Target, an ArsR family transcriptional regulator from Acetobacteraceae: MKTHITEERRWRILSFLADASGRSLNEDVLLLCFRELGFPTDVVELRHDLDHLERHGCVKLIDYRLEMGRHLFVVRLTAGGLQTWRCERPVSGVAGRKPL

Starting binder, a 123-residue nanobody (VHH), numbered sequentially along the chain: QVQLQESGGGLVQAGGSLRLSCAASGRTSSVKSTGWFRQAPGKEREFVTAIFSKVGITNYADSVKGRFTISRDNAKNTAYLQMNSLKPEDTAVYYCAGRGDAISSNPGYYDYWGQGTQVTVSS

Predicted complex (target, then binder):
Amino acid sequence: MKTHITEERRWRILSFLADASGRSLNEDVLLLCFRELGFPTDVVELRHDLDHLERHGCVKLIDYRLEMGRHLFVVRLTAGGLQTWRCERPVSGVAGRKPL
Amino acid sequence: QVQLQESGGGLVQAGGSLRLSCAASGRTSSVKSTGWFRQAPGKEREFVTAIFSKVGITNYADSVKGRFTISRDNAKNTAYLQMNSLKPEDTAVYYCAGRGDAISSNPGYYDYWGQGTQVTVSS
């Protein structure tokens, strides 16, 4: 059950990216997407999911180092991530369902 | 139940501008994203643009990028389509559509539809 929710959340990250112009979103926008759909998550969970997705070639994390030690993380969907979203490239820990 | 009502269509000369509105009524909290689709005679309905209302994520068909802008007034539950630099090829019936999820370019994912408004662009 918790594993299924985590897998679905990771698929949802790919879905938000796939449908956005430019196929990239910053981290705080992803958090807002989840909140708006009634699917709350925190930054720790999101960063764990993003690290998993990056290790498996689904996204690229771009770290814009800002002043005063702050970071802006931009998440870009890769071709592999698009394939995973379409169920053409299975990835462990990501839900295996096609977009409707 | 959600009702969508388009307005603002009409006849305009090439190079002109129009602003379409899509007012939502009923159970408006069920609508998270609003899309605009268009259908010209003899053609299939095509994606124009969509907005994930409160988040502000947008997407645009390549044919309208830089000319059309989607926006939303959340207090009025109304989405707007600002159409600039209009071309005869933009002539179509424009439909607004709503769904309870993030945006999509696929009309089959939208649950609520307006009746359409005619936009005609003359040479």
């Amino acid at each position: 059950m918790k594993t299924h929710i985590t897998e679905e959340r990771r698929w949802r990250i790919l879905s938000f990216l796939a449908d956005a112009s430019g196929r990239s979103l910053n981290e705080d926008v992803l958090l807002l997407c989840f909140r708006e759909l009634g699917f709350p998550t925190d930054v720790v969970e999101l960063r764990h999911d993003l690290d998993h997705l990056e290790r498996h070639g689904c996204v690229k994390l771009i770290d814009y180092r800002l002043e005063m030690g702050r970071h802006l993380f931009v998440v870009r969907l890769t071709a592999g991530g698009l394939q995973t979203w379409r169920c053409e490239r299975p990835v462990s820990g990501v839900a295996g369902r096609k977009p409707l | 139940q959600v009702q969508l009502q388009e307005s603002g269509g009409g006849l305009v000369q090439a190079g002109g501008s129009l602003r379409l509105s899509c007012a939502a009524s009923g159970r408006t909290s069920s609508v998270k994203s609003t899309g605009w689709f268009r259908q010209a005679p003899g053609k299939e309905r095509e994606f124009v643009t969509a907005i994930f209302s409160k988040v502000g994520i947008t997407n645009y068909a390549d044919s309208v990028k830089g000319r059309f802008t989607i926006s939303r007034d959340n207090a009025k539950n109304t989405a707007y389509l600002q159409m600039n630099s209009l071309k005869p090829e933009d002539t179509a019936v424009y439909y607004c559509a709503g769904r309870g999820d993030a945006i999509s370019s696929n009309p089959g994912y939208y649950d609520y539809w307006g009746q359409g408004t005619q936009v005609t662009v003359s040479s």

The site was largely helical. The binder's CDR2 loop covered a hydrophobic patch that included target Ala20, Leu25, Val29, Leu32, Cys33 and Leu37, and hydrogen-bonded to target Asp19 and Ser21. CDR3 reached target Arg12, Phe16 and Asp19, while CDR1 paired with target Glu36. All structures and binding outcomes described here were computational predictions, and none was measured.

Each design was made from the best so far, called the template. Mutated residues always belong to the binder.

## Design 1

Three mutations were combined: Phe52 to Tyr, Val55 to Ile and Ile103 to Thr. Phe52 and Val55 had shared target Cys33 and Glu36, and Ile103 had rested against target Asp19. According to the structural model, the combination greatly decreased binding. No reliable complex emerged. Added bulk may have crowded the CDR2 contacts, but no mutation could be singled out.

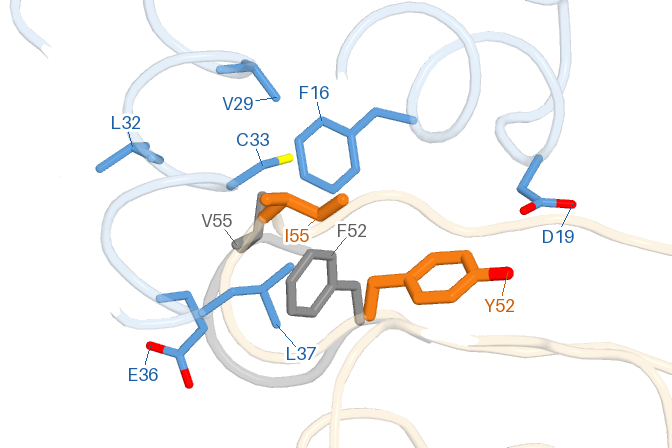
Phe52 to Tyr and Val55 to Ile near target Leu32, Cys33, Glu36 and Leu37, with old side chains gray, new ones orange and target residues blue. Dashes in these pictures mark polar contacts in a single prediction; a bond that most other predictions lack is treated as absent in the text.

## Design 2

Ile57, which lay against target Ala20, Leu25 and Val29, was changed to Thr. The predicted effect on binding was severely detrimental, and the binder could not be placed with confidence. A hydroxyl group was probably ill suited to this nonpolar patch.

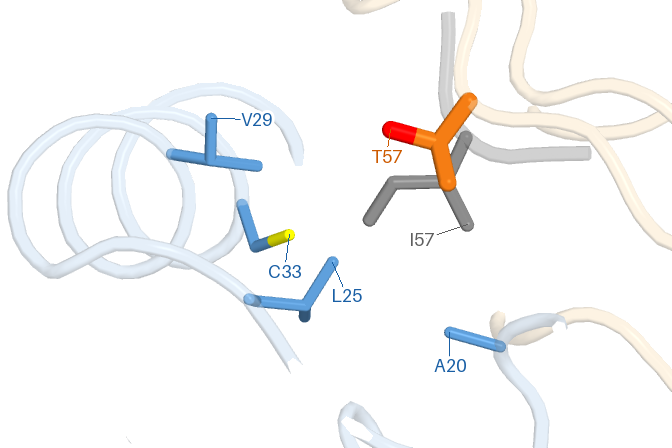
Ile57 to Thr beside target Ala20, Leu25 and Val29.

## Design 3

The mutation Ile103 to Leu altered the CDR3 contact with target Asp19. The variant was predicted to bind more strongly, and it became the template. Leu103 kept that contact, while binder Lys32 gained a hydrogen bond to the backbone of target Glu36. The different branching may have shifted the binder subtly.

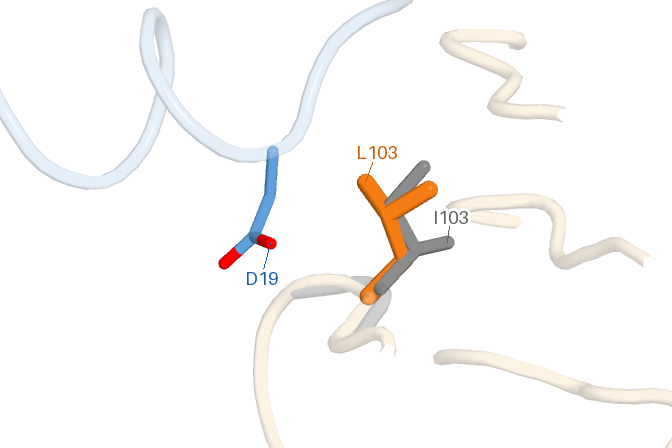
Ile103 to Leu beside target Asp19.

## Design 4

This design carried Lys32 to Leu, Lys54 to Arg and Asp101 to Leu. Lys32 and Asp101 had formed salt bridges with target Glu36 and Arg12, respectively, and Lys54 had also touched Glu36. The binder ended up binding far worse in the model, with no dependable orientation. Replacing both charged partners with hydrocarbon was a plausible cause.

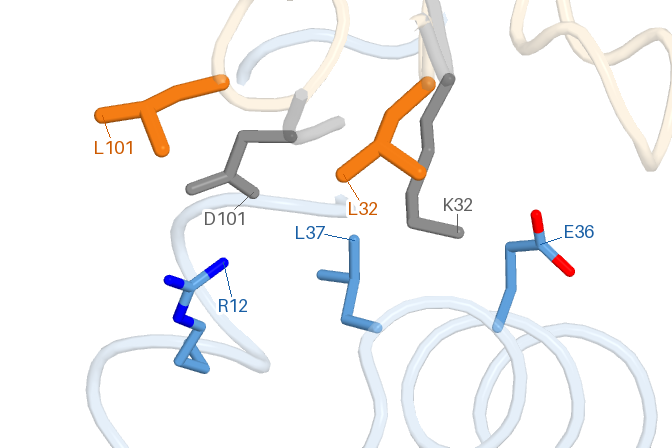
Asp101 to Leu and Lys32 to Leu near target Arg12, Glu36 and Leu37.

## Design 5

The mutations were Ile57 to Val, Gly100 to Lys and Ala102 to Tyr. Ile57 had occupied the hydrophobic patch, Gly100 had grazed target Leu37, and Ala102 had touched target Phe16. Together they were predicted to favor complex formation, and all three entered the template.

Val57 retained target Ala20 and Leu25 but lost Val29, and Lys100 made no stable contact. Tyr102 lay against target Phe16 and Asp19 and hydrogen-bonded to the Phe16 backbone. Its large ring and polar tip offered the likeliest explanation, although it was not tested alone.

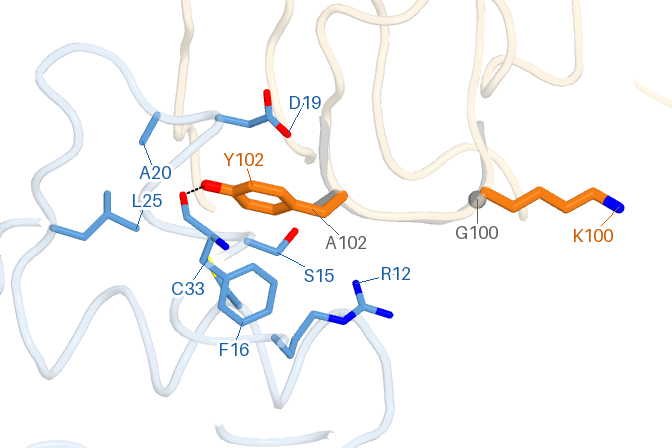
Ala102 to Tyr and Gly100 to Lys near target Arg12, Phe16 and Asp19.

## Design 6

Ser33 to Thr, Ser53 to Leu and Tyr102 to Pro came next. Ser33 had no regular partner, Ser53 had touched target Glu36, and Tyr102 had engaged target Phe16 and Asp19. Relative to the template, the predictions strongly disfavored this complex, and its geometry was uncertain. Proline could supply neither the aromatic ring nor the hydroxyl, which may have mattered most.

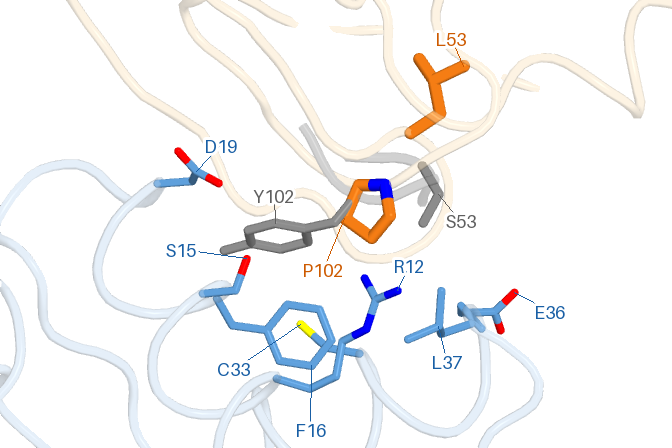
Tyr102 to Pro and Ser53 to Leu near target Phe16, Asp19 and Glu36.

## Design 7

Ser53 to Leu was combined with Asp101 to Glu and Tyr109 to His. Ser53 had contacted target Glu36 and Asp101 target Arg12, while Tyr109, in CDR3, had packed against and hydrogen-bonded to target Pro99 and Leu100. According to the model, binding was essentially unaffected, and the template was retained.

All three positions lost these contacts, although binder Lys54 regained target Glu36 and binder Val55 exchanged it for Cys33. The Arg12 salt bridge and the Tyr109 contacts thus appeared dispensable here.

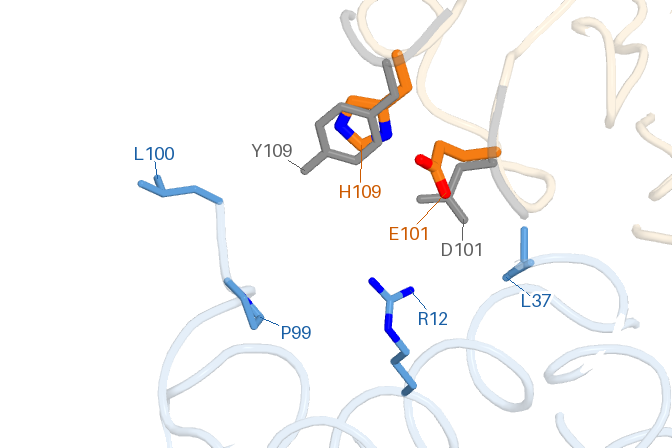
Asp101 to Glu and Tyr109 to His near target Arg12, Pro99 and Leu100.

## Design 8

The mutations were Phe52 to Tyr, Val57 to Ile and Ser105 to Phe. Phe52 had rested on target Cys33, Glu36 and Leu37, Val57 on Ala20 and Leu25, and Ser105 had brushed Asp19. The computed effect on binding was highly detrimental, with no convincing complex. Both designs containing Tyr52 had now fared badly, suggesting, without proof, that its hydroxyl was poorly accommodated.

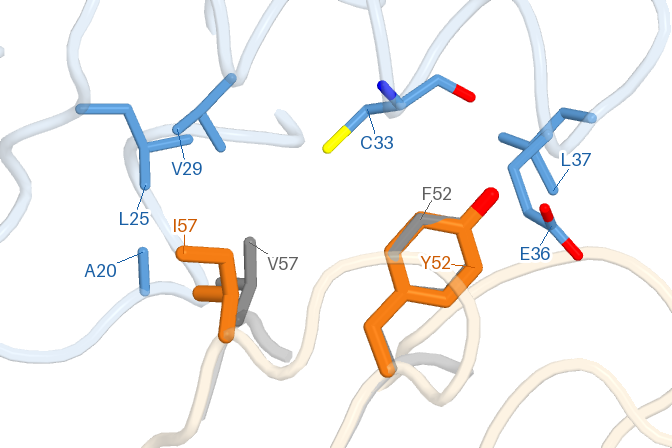
Val57 to Ile and Phe52 to Tyr near target Leu25, Cys33 and Leu37.

## Design 9

Val57 to Ile accompanied Leu103 to Pro and Tyr109 to Asp. The old residues had touched target Ala20 and Leu25, Asp19, and Pro99 and Leu100, respectively. This variant was expected to bind much less strongly than the template.

Ile57 touched only target Val29, Pro103 scarcely reached Asp19, and binder Thr58 lost its hydrogen bonds to target Ser21. A new salt bridge from Asp109 to target Lys98 apparently could not compensate.

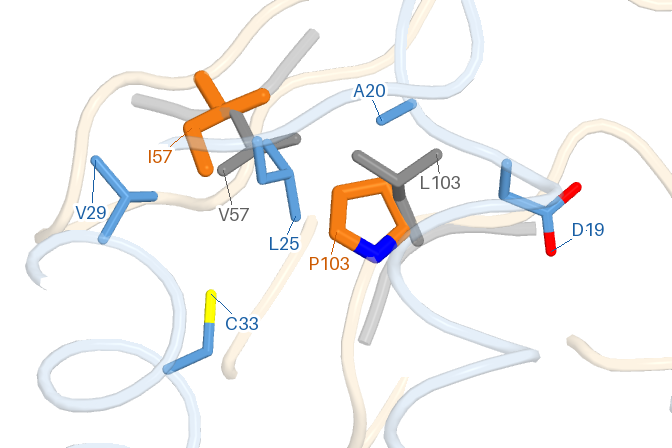
Val57 to Ile and Leu103 to Pro near target Asp19, Ala20, Leu25 and Val29.

## Design 10

Val57 to Ile and Leu103 to Pro, facing the same partners, were now joined by Ser105 to Thr, at the fringe of target Asp19. The binder ended up with far worse predicted binding and no trustworthy placement. Since Ile57 had been tolerated in earlier templates, suspicion fell on proline, which may have distorted CDR3.

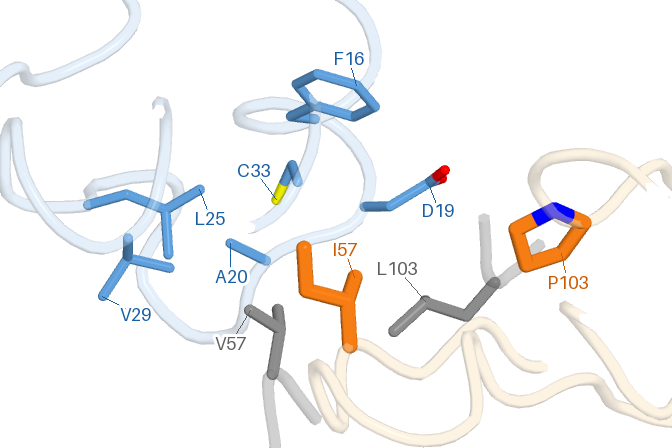
Val57 to Ile and Leu103 to Pro near target Phe16, Asp19 and Leu25.

## Design 11

This design combined Tyr102 to Pro, Ser105 to Thr and Tyr109 to Asp. The tyrosines had hydrogen-bonded to the target backbone at Phe16 and at Pro99 and Leu100, and Ser105 had skimmed Asp19. The mutations were predicted to disfavor complex formation heavily.

Pro102 touched target Phe16 and Leu37, but the tyrosine hydrogen bonds and the Arg12 salt bridge disappeared. Binder Arg99 also approached target Lys98, probably adding repulsion.

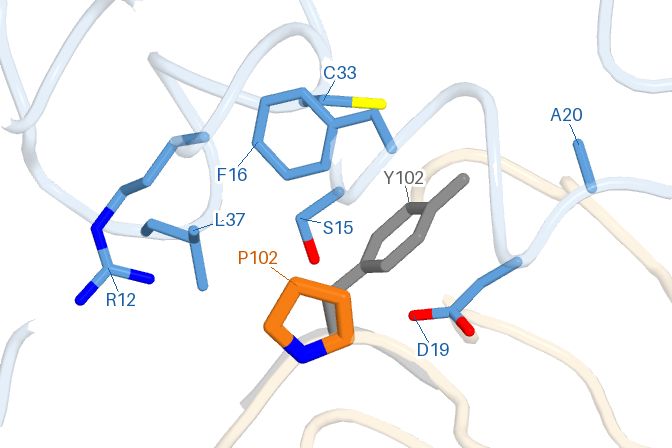
Tyr102 to Pro near target Phe16, Asp19 and Leu37.

## Design 12

Lys54, by then only just reaching target Glu36, was changed to His. Relative to the template, the mutation seemed to leave modelled complex formation unaffected, and it was not kept. His54 made an equally marginal contact, suggesting that little depended on this side chain.

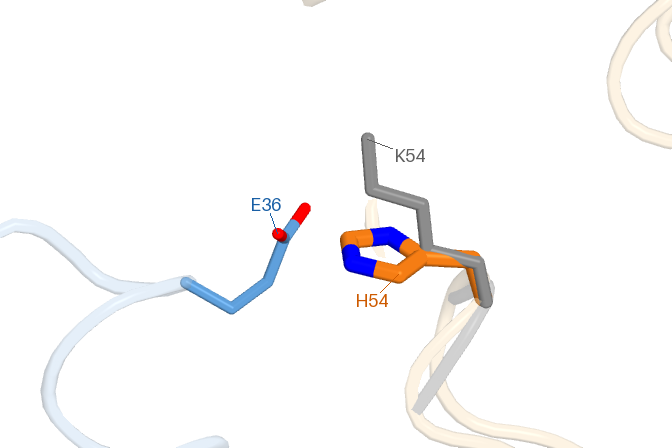
Lys54 to His beside target Glu36.

## Design 13

The mutations were Ser53 to Leu, Leu103 to Ile and Gly108 to Ala. Ser53 had touched target Glu36 and Leu103 target Asp19, while Gly108 had no consistent partner. According to the structural model, they increased binding, and this design became the template.

Ile103 still met Asp19, and neither Leu53 nor Ala108 held a contact. Binder Lys32 and Lys54 gained packing against target Glu36, as did binder Val55 against Cys33. The benefit may have arisen indirectly through loop shape. Because it included reversing Design 3, neither isomer was clearly superior at position 103.

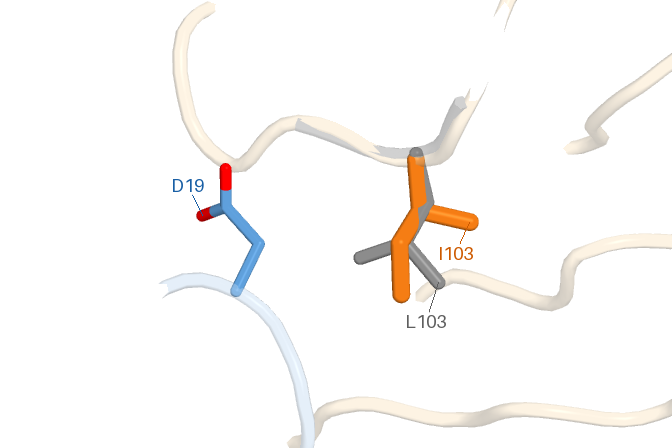
Leu103 to Ile beside target Asp19.

## Design 14

Thr58 to Arg and Asn59 to Leu were combined with Tyr102 to Leu. The Thr58 backbone had hydrogen-bonded to target Ser21, Asn59 to Asp19 and Ser21, and Tyr102 to Phe16. The predicted effect on binding was very detrimental, and no clear binding mode remained. Leucine side chains cannot form hydrogen bonds, so two polar anchors were probably lost together.

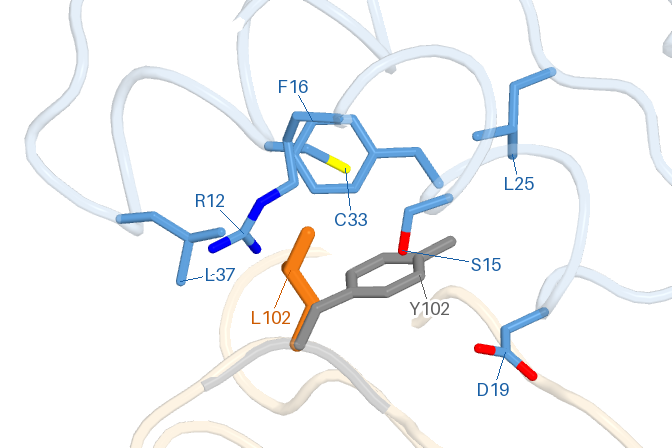
Tyr102 to Leu near target Phe16 and Asp19.

## Design 15

The mutations were Val55 to Tyr, Thr58 to Ser and Asn59 to Tyr. Val55 had nestled against target Leu32, Cys33 and Glu36, while the other two had bonded to target Ser21. The variant was computed to bind far less strongly and could not be positioned reliably. Large rings may not have fitted where compact residues had sat.

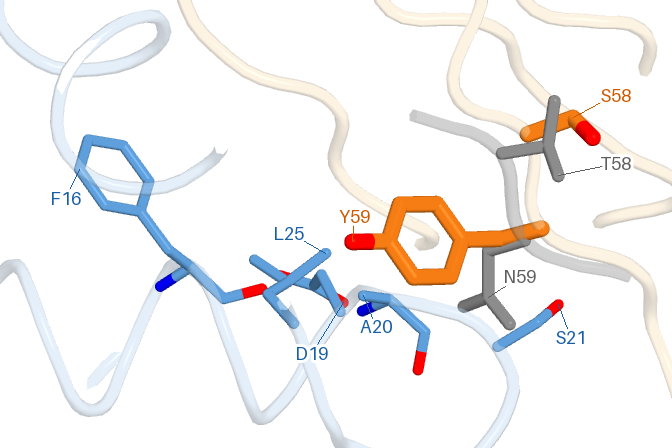
Asn59 to Tyr and Thr58 to Ser near target Asp19, Ala20 and Ser21.

## Design 16

Lys54 to Glu, Val55 to Leu and Tyr109 to Trp were introduced together. Lys54 and Val55 had both touched target Glu36, and Tyr109 had held target Leu100. In the model, the binder ended up binding much worse, without a credible complex. Glu54 may have repelled Glu36, although the two enlarged side chains could also have contributed.

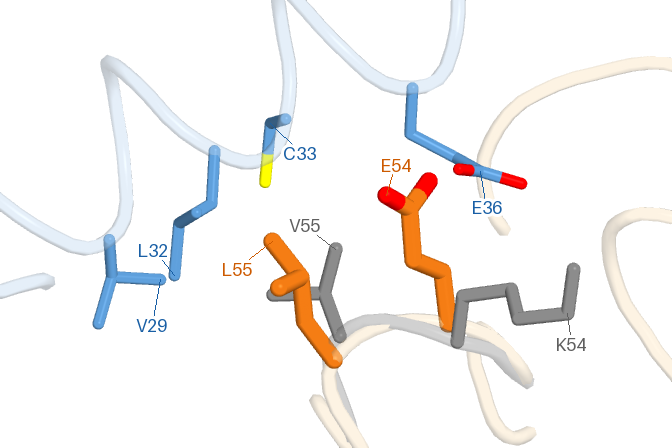
Val55 to Leu and Lys54 to Glu near target Leu32, Cys33 and Glu36.

## Design 17

Val55 to Ile accompanied Thr58 to Met and Asp101 to Asn. The old residues had engaged target Leu32, Cys33 and Glu36, target Ser21, and target Arg12, respectively. The combination was predicted to disfavor complex formation.

Met58 preserved the Ser21 hydrogen bonds, which required only its backbone. Ile55 lost target Cys33, Asn101 lost the salt bridge, and binder Tyr109 no longer packed against target Leu100. These losses may have added up, since Design 7 had tolerated losing the salt bridge.

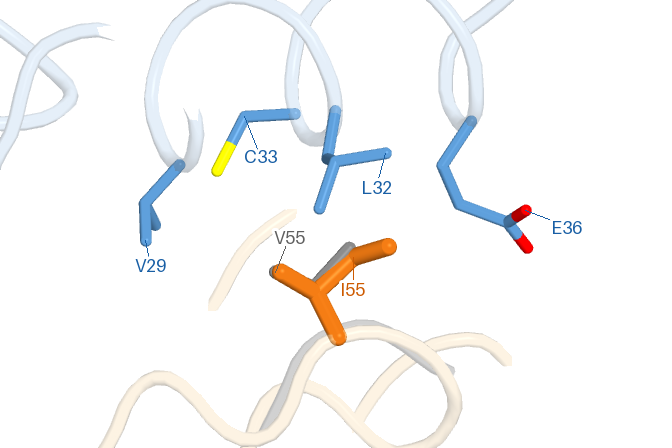
Val55 to Ile beside target Leu32, Cys33 and Glu36.

## Design 18

Ile103, still against target Asp19, was changed to Gly. Relative to the template, this seemed to disfavor the modelled complex sharply, leaving no well-defined arrangement. Removing the side chain probably both uncovered Asp19 and loosened CDR3.

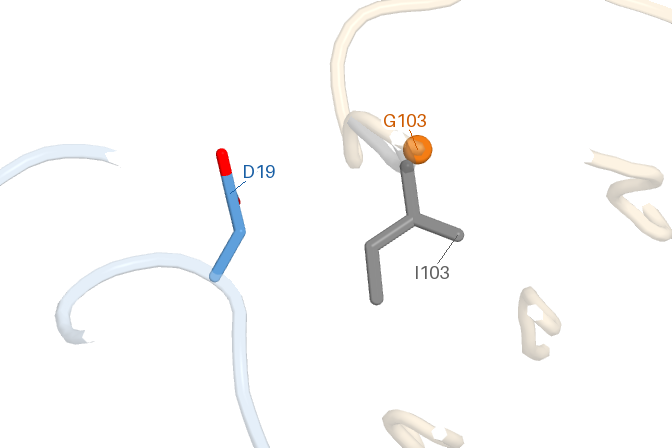
Ile103 to Gly beside target Asp19.

## What the target favored

Design 13 was the best overall, with a confidently modelled interface and far better predicted binding than the starting nanobody. It retained Ser53 to Leu, Ile57 to Val, Gly100 to Lys, Ala102 to Tyr and Gly108 to Ala.

Final binder: QVQLQESGGGLVQAGGSLRLSCAASGRTSSVKSTGWFRQAPGKEREFVTAIFLKVGVTNYADSVKGRFTISRDNAKNTAYLQMNSLKPEDTAVYYCAGRKDYISSNPAYYDYWGQGTQVTVSS

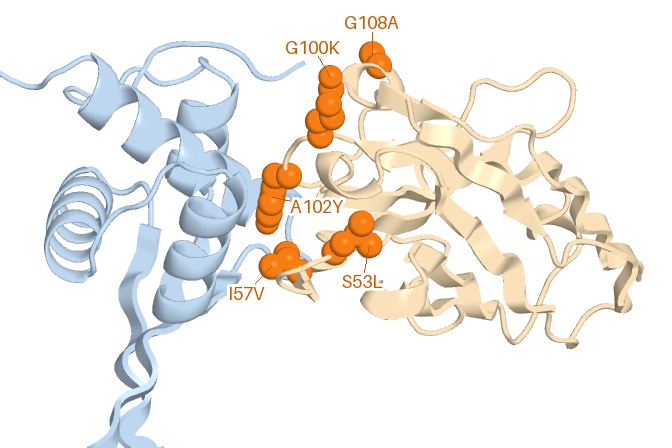
The final complex, with the target pale blue, the binder pale orange and side chains that differ from the start as orange spheres.

The predictions favored nonpolar binder residues over the hydrophobic patch: Phe52 and compact Val55 around target Cys33, and Val or Ile at position 57 against target Ala20 and Leu25. Alongside, they favored Asn59 and the backbone of position 58 bonding to target Ser21, and Lys32 pairing with target Glu36. In CDR3, they favored Tyr102 against target Phe16, and Ile or Leu at position 103 against target Asp19. The contacts of binder Asp101 and Tyr109 appeared more negotiable.

The clearest mutations to avoid, each tested alone, were Thr at position 57 and Gly at 103. Proline at 102 or 103, Tyr at 52, larger residues at 55, Glu at 54 and replacement of Asn59 also accompanied weaker predicted binding, but only in combinations.